Reading a nanobody interface through its substitutions

The surface this nanobody covers is a patch of loops and neighbouring helices on a glycoside hydrolase family 31 TIM barrel domain-containing protein from unclassified Rotaria. All structures, and all verdicts on whether binding rises, falls or holds, are computed rather than measured.

Target: MFNDYISHNIQFGIINIDSTWATNFNTFIFDPIKFPTIRNMLDGFRKKNIHIVLWMTSMINIDSPNYQYAQDHGYLFNKTIKWWHGPGRLLNYFNVEAVNWWHSQIERLIDDVGPIHAFKV

Starting binder: QVQLVESGGGLVQAGGSLRLSCAASGYTLSTANVGWFRQAPGKEREGVAAMNWNGSIILYADSVKGRFTISRDKGKNTVYLQMDSLKPEDTATYYCAADRSRNKFSVFDHWGQGTQVTVSS

The two are predicted to dock like this:
């Protein structure tokens, strides 16, 4: 399924990687079960000048391994939202430390899998 | 020089069990990100199970959940895949993979040569 989607989207010079790429919402870690060779795959697309776009929300799900850390540091709004991927809390983007933490996760992601052209919601 | 060597593969009847082992030389598995992957003839390599360096993230493919268990023995520098209730669809070459970067669970630098698992109906 994912490979079929990638093949069709290559025709437009952009690859969109859907909402379930990460190990959870949002760990910023590509799921190695779904993408066993992610860096090589993305490097292959970059060599062909195909732009990589990742779907991303500003949510941390309660069952995500980084949830407790974010909650303990006050990085999340204190309301649990039940959305289509389960219960989670939104990043408190009014908290500068939370925003800095979020950006550091994106930087780690880029170090791991290489440059990302854009994030979409 | 880093080597990962899989063992424990073989022929087994459907419903049976096998335990795969991955031993490392020149490399410490006890604090590594580790994964099991498989590839059947004519198919792309797929992820089976993965465990990050401190065990806080453990992932399984949906097709093997409840039947397969990844584990490690820190004293023996060995990673295991316990495979129960085997099905003909589990027939593949199984690969062990590892990486020691604490921030790079999505990418594995070292791969074994594989061990064949064949499940007869």
């Amino acid at each position: 399924m994912f490979n079929d989607y990638i093949s069709h989207n290559i025709q437009f010079g952009i690859i969109n990687i859907d909402s379930t790429w990460a190990t959870n919402f949002n760990t910023f870690i590509f799921d190695p079960i779904k993408f066993p060779t992610i860096r090589n795959m993305l490097d292959g697309f970059r060599k062909k000048n195909i732009h990589i776009v990742l779907w991303m929300t500003s949510m941390i799900n309660i069952d995500s391994p980084n949830y407790q850390y974010a909650q303990d540091h006050g990085y999340l709004f204190n309301k649990t939202i039940k959305w289509w991927h389960g219960p989670g809390r939104l990043l408190n983007y009014f908290n500068v430390e939370a925003v800095n933490w979020w950006h550091s996760q994106i930087e780690r992601l880029i170090d791991d899998v290489g440059p990302i052209h854009a994030f979409k919601v | 020089q880093v080597q990962l060597v899989e063992s424990g593969g073989g022929l087994v009847q459907a419903g049976g069990s096998l335990r795969l082992s991955c031993a490392a030389s020149g490399y410490t598995l006890s604090t590594a990100n580790v994964g099991w992957f498989r590839q059947a003839p004519g198919k792309e390599r797929e992820g089976v199970a993965a465990m990050n360096w401190n065990g806080s993230i453990i992932l399984y493919a949906d097709s093997v959940k409840g039947r397969f268990t990844i584990s490690r023995d820190k004293g023996k520098n060995t990673v295991y895949l316990q495979m129960d209730s085997l099905k003909p669809e589990d027939t593949a070459t199984y690969y062990c993979a590892a990486d020691r970067s604490r921030n790079k669970f999505s990418v594995f630098d070292h791969w074994g040569q594989g061990t064949q698992v064949t499940v007869s109906s």

Numbering is sequential along each chain, following no antibody scheme. Each round substitutes binder residues in the running best, initially the starting design.

Problem 1. In CDR3, Lys104 touches target Asp112, Phe105 rests on target Ile29 and Pro32, and Ser106 hydrogen-bonds to the target's Asp112 and Phe30 backbone. Is predicted binding gained or reduced with Lys104 to Arg, Phe105 to His and Ser106 to Ile?

Solution. Gained, and all three carry forward. The pose shifts. Arg104 forms a salt bridge with target Asp112 and lies against target Ile29 and the like-charged Arg108. His105 nestles among target Ile29, Phe30, Ile38 and Val113, hydrogen-bonding to Asp112 and the Phe28 and Phe30 backbones. Ile106 covers target Pro32. Histidine seems to inherit serine's polar role, though no substitution can be credited alone.

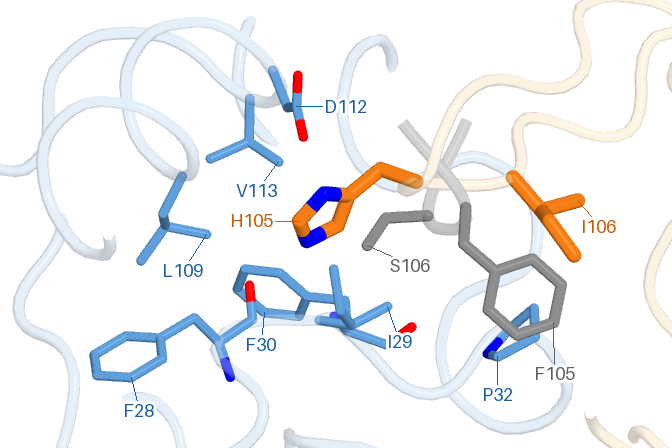
Phe105 to His and Ser106 to Ile near target Phe30, Pro32 and Asp112, with old side chains gray, new ones orange and target residues blue. Here and below, any dashes link polar atoms that lie close in one sampled model; the text follows the consensus of the predictions, so the two can differ.

Problem 2. Arg104 and His105 both engage target Asp112. Would you expect a gain or a loss from Arg104 to Tyr with His105 to Tyr?

Solution. A large predicted loss, with no reliable pose. Tyrosines may be too bulky here, and they offer the aspartate no positive charge.

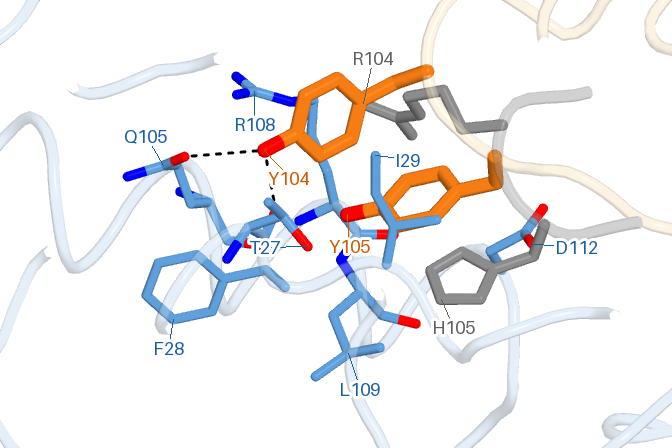
Arg104 to Tyr and His105 to Tyr near target Ile29, Arg108 and Asp112.

Problem 3. His105 bonds to the target backbone, and Ile106 touches target Pro32. True or false: His105 to Tyr with Ile106 to Trp costs predicted binding.

Solution. True, and heavily. The binder cannot be placed with confidence, perhaps because larger rings crowd the target loop.

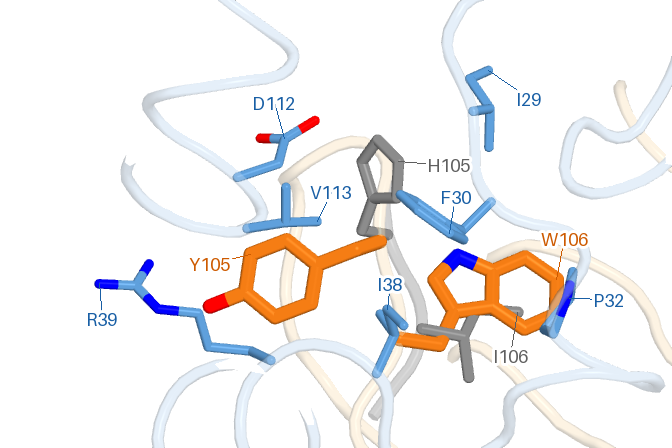
His105 to Tyr and Ile106 to Trp near target Phe30, Pro32 and Asp112.

Problem 4. Ala50 in CDR2 grazes target Pro32 and Ile33, while Arg104 pairs with target Asp112. Is Ala50 to Ile with Arg104 to Lys harmful or helpful to the modelled complex?

Solution. Very harmful, leaving no dependable pose. Lysine keeps the charge and was accommodated in the starting design, so crowding at 50 is plausible but unproven.

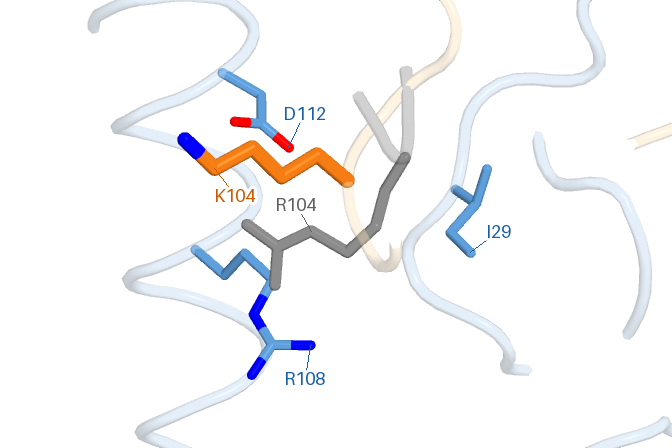
Arg104 to Lys near target Ile29, Arg108 and Asp112.

Problem 5. Val107 in CDR3 touches target Thr37. Assume Val107 to His is introduced. Is binding predicted to drop?

Solution. No, it is predicted to rise, and His107 joins the running best. It still touches Thr37, so the contacts do not explain the gain.

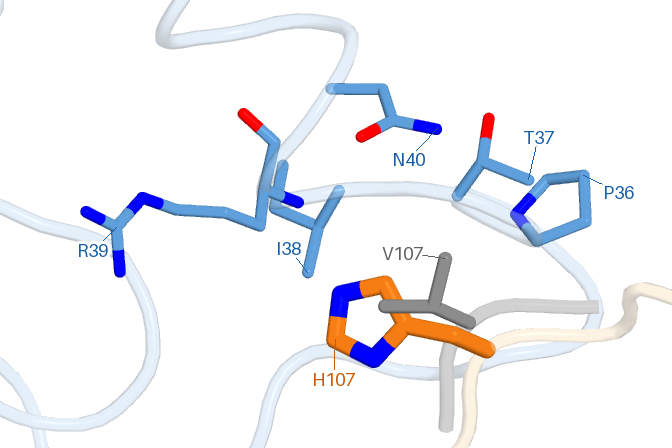
Val107 to His near target Pro36, Thr37 and Arg39.

Problem 6. Arg104 and His105 hold target Asp112, and His107 meets target Thr37. Is predicted binding gained or reduced with Arg104 to Leu, His105 to Tyr and His107 to Pro?

Solution. Greatly reduced, without a credible pose. Lost polar bonds or a loop constrained by proline could be responsible.

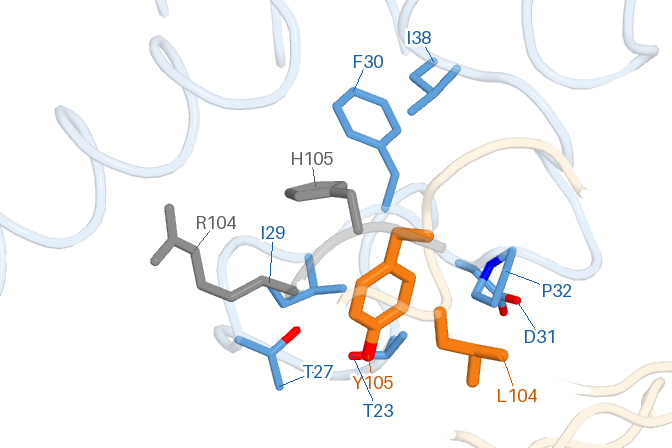
His105 to Tyr and Arg104 to Leu, overlaid on the earlier pose near target Ile29 and Phe30.

Problem 7. Arg104 pairs with target Asp112, Ile106 touches target Pro32, and CDR3's Phe108 rests on target Pro32 and Pro36. Do Arg104 to Ser, Ile106 to Arg and Phe108 to Arg make a gain or a loss, in your view?

Solution. A large loss is predicted, and placement becomes uncertain. Charged side chains probably suit the nonpolar prolines poorly, and serine cannot form a salt bridge.

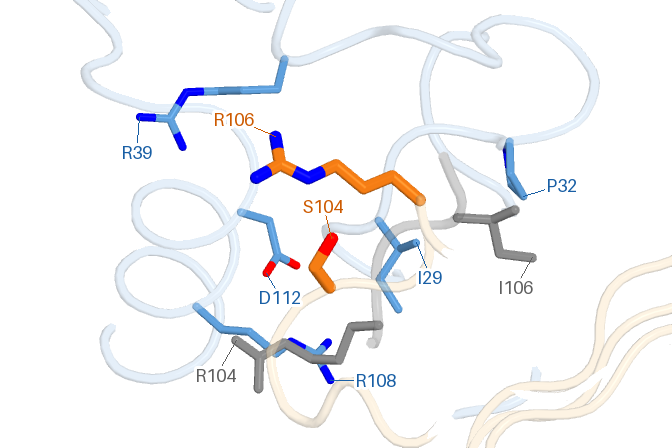
Arg104 to Ser and Ile106 to Arg near target Pro32, Arg108 and Asp112.

Problem 8. Arg104 contacts target Ile29, Arg108 and Asp112, and His107 contacts target Thr37. True or false: Arg104 to Leu with His107 to Pro weakens predicted binding.

Solution. True, severely. No trustworthy pose emerges even with His105 retained, though the blame cannot be divided between these substitutions.

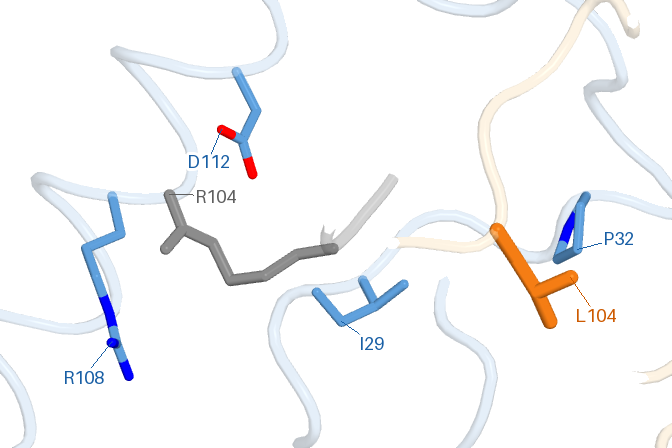
Arg104 to Leu, overlaid on the earlier pose near target Arg108 and Asp112.

Problem 9. Arg104 and His105 share target Asp112, while His107 lies against target Thr37. Are Arg104 to Leu, His105 to Phe and His107 to Pro harmful or helpful?

Solution. Very harmful in the prediction, with no settled pose. The leucine and proline already fare badly together, so this round says little about phenylalanine.

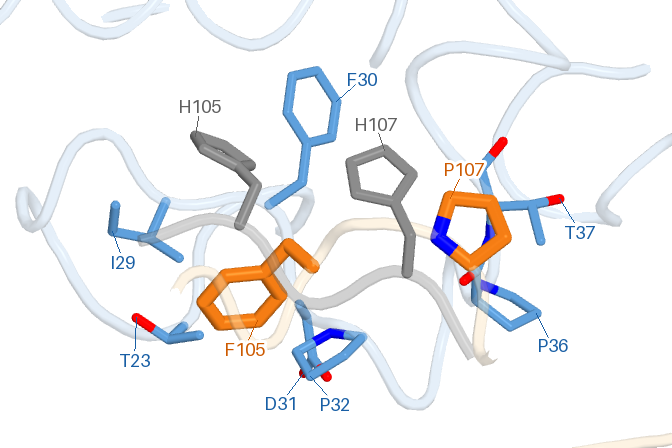
His105 to Phe and His107 to Pro, overlaid on the earlier pose near target Phe30 and Thr37.

Problem 10. Ala50 skims target Pro32 and Ile33, and Phe108 covers target Pro32 and Pro36. Assume Ala50 to Gly and Phe108 to Tyr are introduced. Is binding predicted to drop?

Solution. No, it is predicted to rise, and both carry forward. Tyr108 keeps the proline contacts and a backbone-to-backbone hydrogen bond with Pro36. Gly50 only brushes target Ile33, but binder Leu59 now reaches that residue. Removing a methyl group may let CDR2 settle closer, although either substitution could supply the gain.

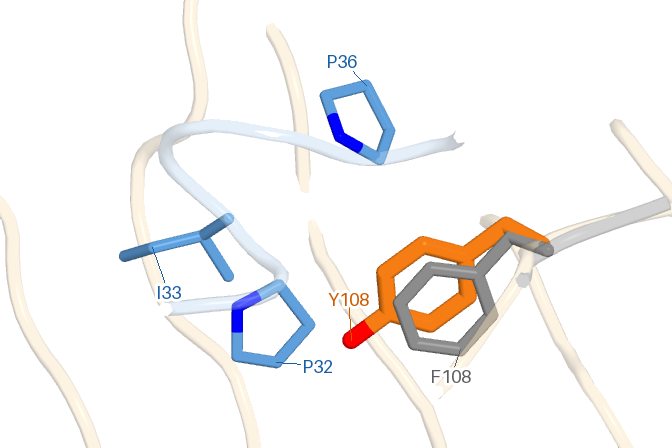
Phe108 to Tyr near target Pro32, Ile33 and Pro36.

Problem 11. Gly50 brushes target Ile33, Leu59 in CDR2 touches target Thr23, Pro32 and Ile33, and Arg104 lies along target Ile29 and Arg108. Is predicted binding gained or reduced with Gly50 to Ala, Leu59 to Phe and Arg104 to Asn?

Solution. Sharply reduced, with no convincing pose. Added bulk in CDR2 and a shorter side chain at 104 are both possible causes.

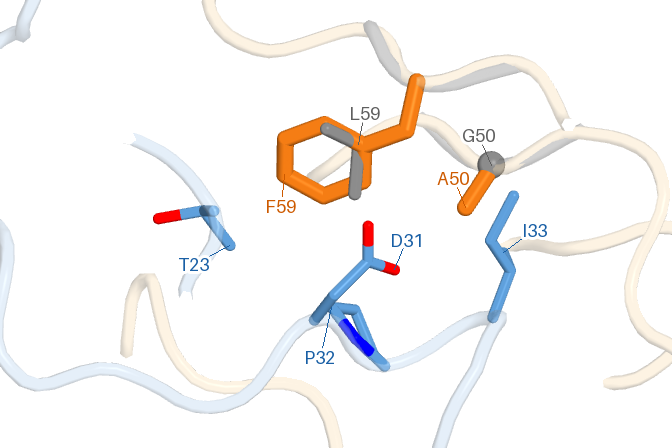
Leu59 to Phe and Gly50 to Ala, overlaid on the earlier pose near target Thr23, Pro32 and Ile33.

Problem 12. Arg100 in CDR3 makes no lasting target contact. Would you call Arg100 to Pro a gain or a loss?

Solution. Seemingly neither. Predicted binding is about level, and the running best keeps Arg100. Proline also stays off the target, which may explain the tolerance, although binder Glu44 now touches target Asn3.

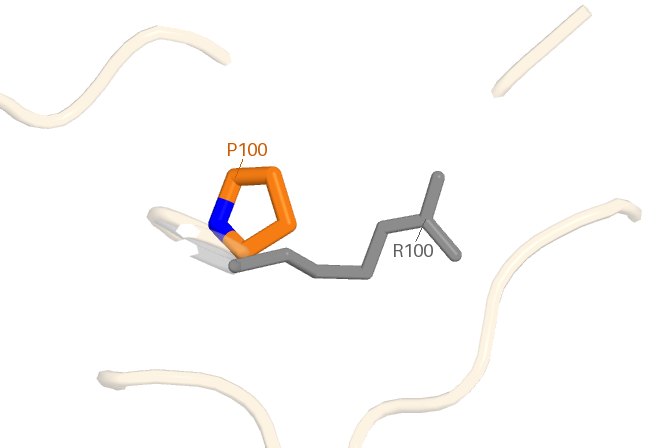
Arg100 to Pro, with no target residue near enough to draw.

Problem 13. Tyr108 spans target Pro32 and Pro36. True or false: Tyr108 to Leu costs predicted binding.

Solution. True, by a wide margin. Leucine keeps the packing and backbone bond with Pro36 but loses Pro32. An aromatic ring seems necessary to cover both prolines.

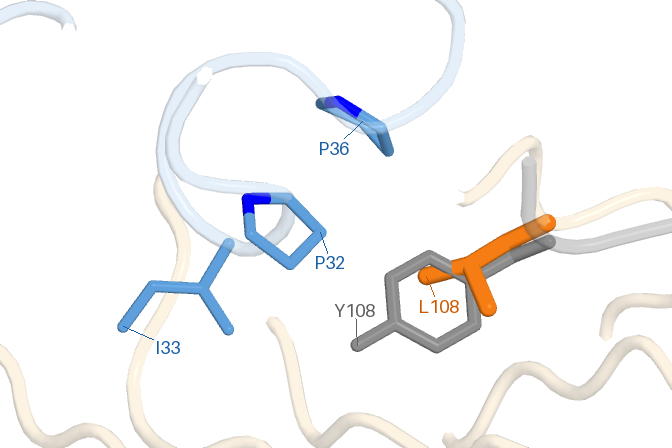
Tyr108 to Leu near target Pro32, Ile33 and Pro36.

Problem 14. Arg104 touches target Ile29 and Arg108, though the running best no longer shows its salt bridge. Is Arg104 to Tyr harmful or helpful to the modelled complex?

Solution. Very harmful. Tyrosine touches target Ile29, Arg108 and Asp112, so lost packing is no explanation. Positive charge near Asp112 may matter even without a direct bridge.

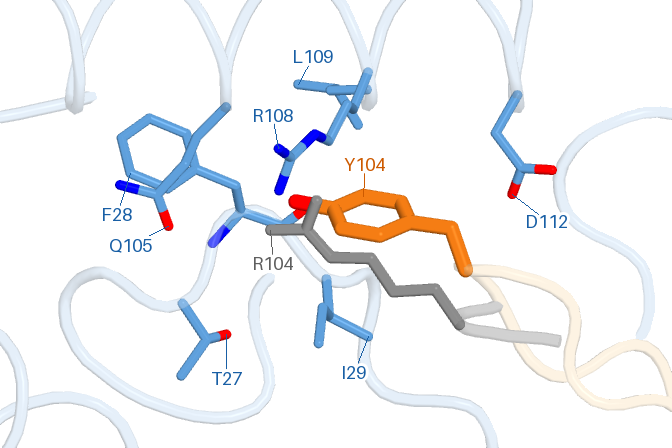
Arg104 to Tyr near target Ile29, Arg108 and Asp112.

Problem 15. Arg104 rests on target Ile29, close to the positive charge of target Arg108. Assume Arg104 to His is introduced. Is binding predicted to drop?

Solution. Yes, a steep drop is predicted. Histidine hydrogen-bonds to Arg108 but loses Ile29. Binder Glu44 gains a hydrogen bond to target Asn3, while binder Gly47 loses its backbone bond to target Ile33. Arginine's reach and charge apparently outweigh any repulsion.

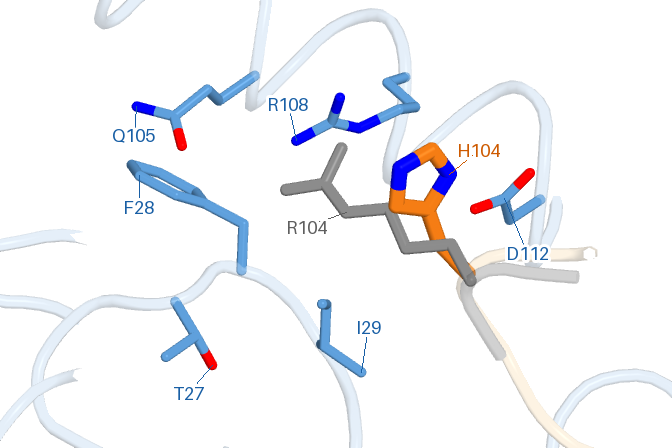
Arg104 to His near target Ile29, Arg108 and Asp112.

Problem 16. Leu59 meets target Thr23, Pro32 and Ile33, and Arg104 meets target Ile29 and Arg108. Is predicted binding gained or reduced with Leu59 to Tyr and Arg104 to Leu?

Solution. Much reduced, and the pose is unresolved. Losing arginine may be enough, so tyrosine's effect remains unclear.

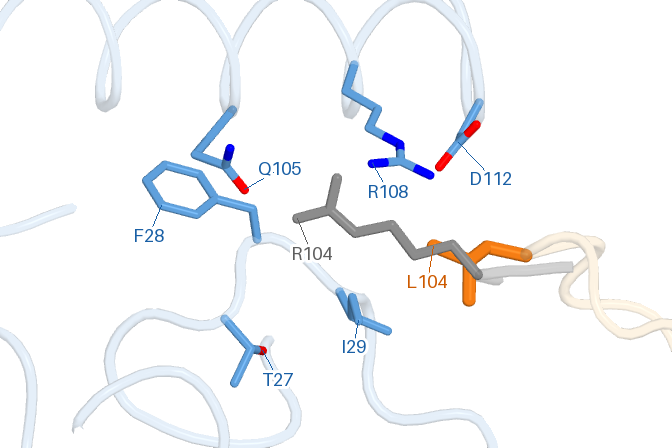
Arg104 to Leu, overlaid on the earlier pose near target Ile29 and Arg108.

Problem 17. His105 hydrogen-bonds to the target's Asp112 and Phe30 backbone. Would you judge His105 to Phe a gain or a loss?

Solution. A large predicted loss, with no reliable placement, probably because phenylalanine's ring cannot make those bonds. The starting design accommodates Phe105, but there Ser106 bonds to the same partners.

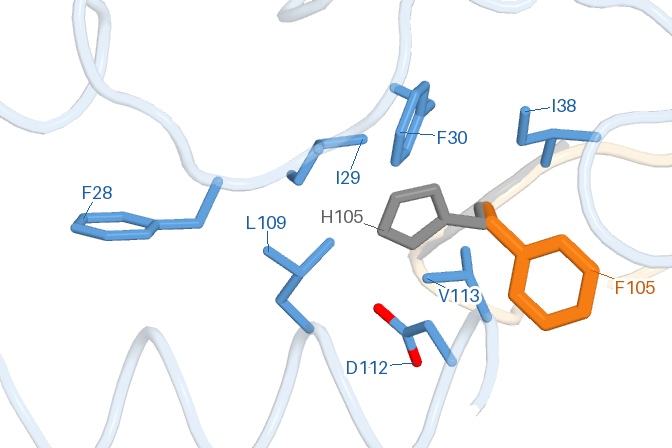
His105 to Phe near target Phe30, Asp112 and Val113.

Problem 18. Arg104 lies against target Ile29 and Arg108, and binder Tyr108 covers target Pro32 and Pro36. True or false: Arg104 to Asn with Tyr108 to Met sacrifices predicted binding.

Solution. True, a great deal, and no clear pose remains. Removing the long cation and the aromatic ring may both contribute.

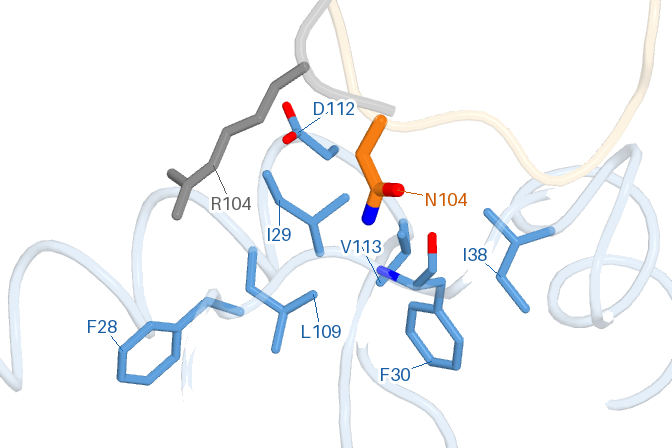
Arg104 to Asn, overlaid on the earlier pose near target Ile29 and Asp112.

The overall best comes from round 10 and carries Gly50, Arg104, His105, Ile106, His107 and Tyr108. It is predicted to bind far better than the start, with moderate confidence in the modelled interface.

Final binder: QVQLVESGGGLVQAGGSLRLSCAASGYTLSTANVGWFRQAPGKEREGVAGMNWNGSIILYADSVKGRFTISRDKGKNTVYLQMDSLKPEDTATYYCAADRSRNRHIHYDHWGQGTQVTVSS

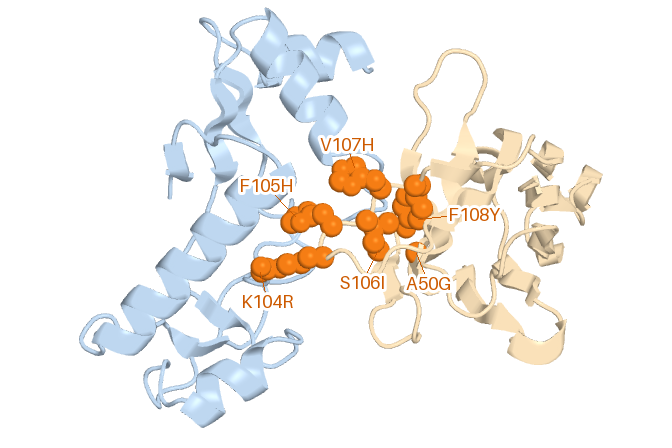
The final complex, with the target pale blue, the binder pale orange and side chains that differ from the start as orange spheres.

Against this target, the predictions favor an interface led by CDR3. They favor arginine's long, charged side chain at binder position 104, histidine at 105 to hydrogen-bond with the target's Asp112 and Phe30 backbone, and an aromatic ring at 108 across target Pro32 and Pro36. Histidine is preferred to valine at 107. Nonpolar Ile106 and Leu59 and a small residue at 50 fit the best design, though none is tested alone, and framework residues Phe37, Gly47 and Trp111 add support around target Ile33 and Pro36.

The predictions disfavor replacing Arg104, putting phenylalanine at 105 once Ser106 is gone, and trading the ring at 108 for leucine. Tyrosine at 105, proline at 107 and extra bulk at 50, 59 or 106 also look risky, but that evidence comes only from combined substitutions.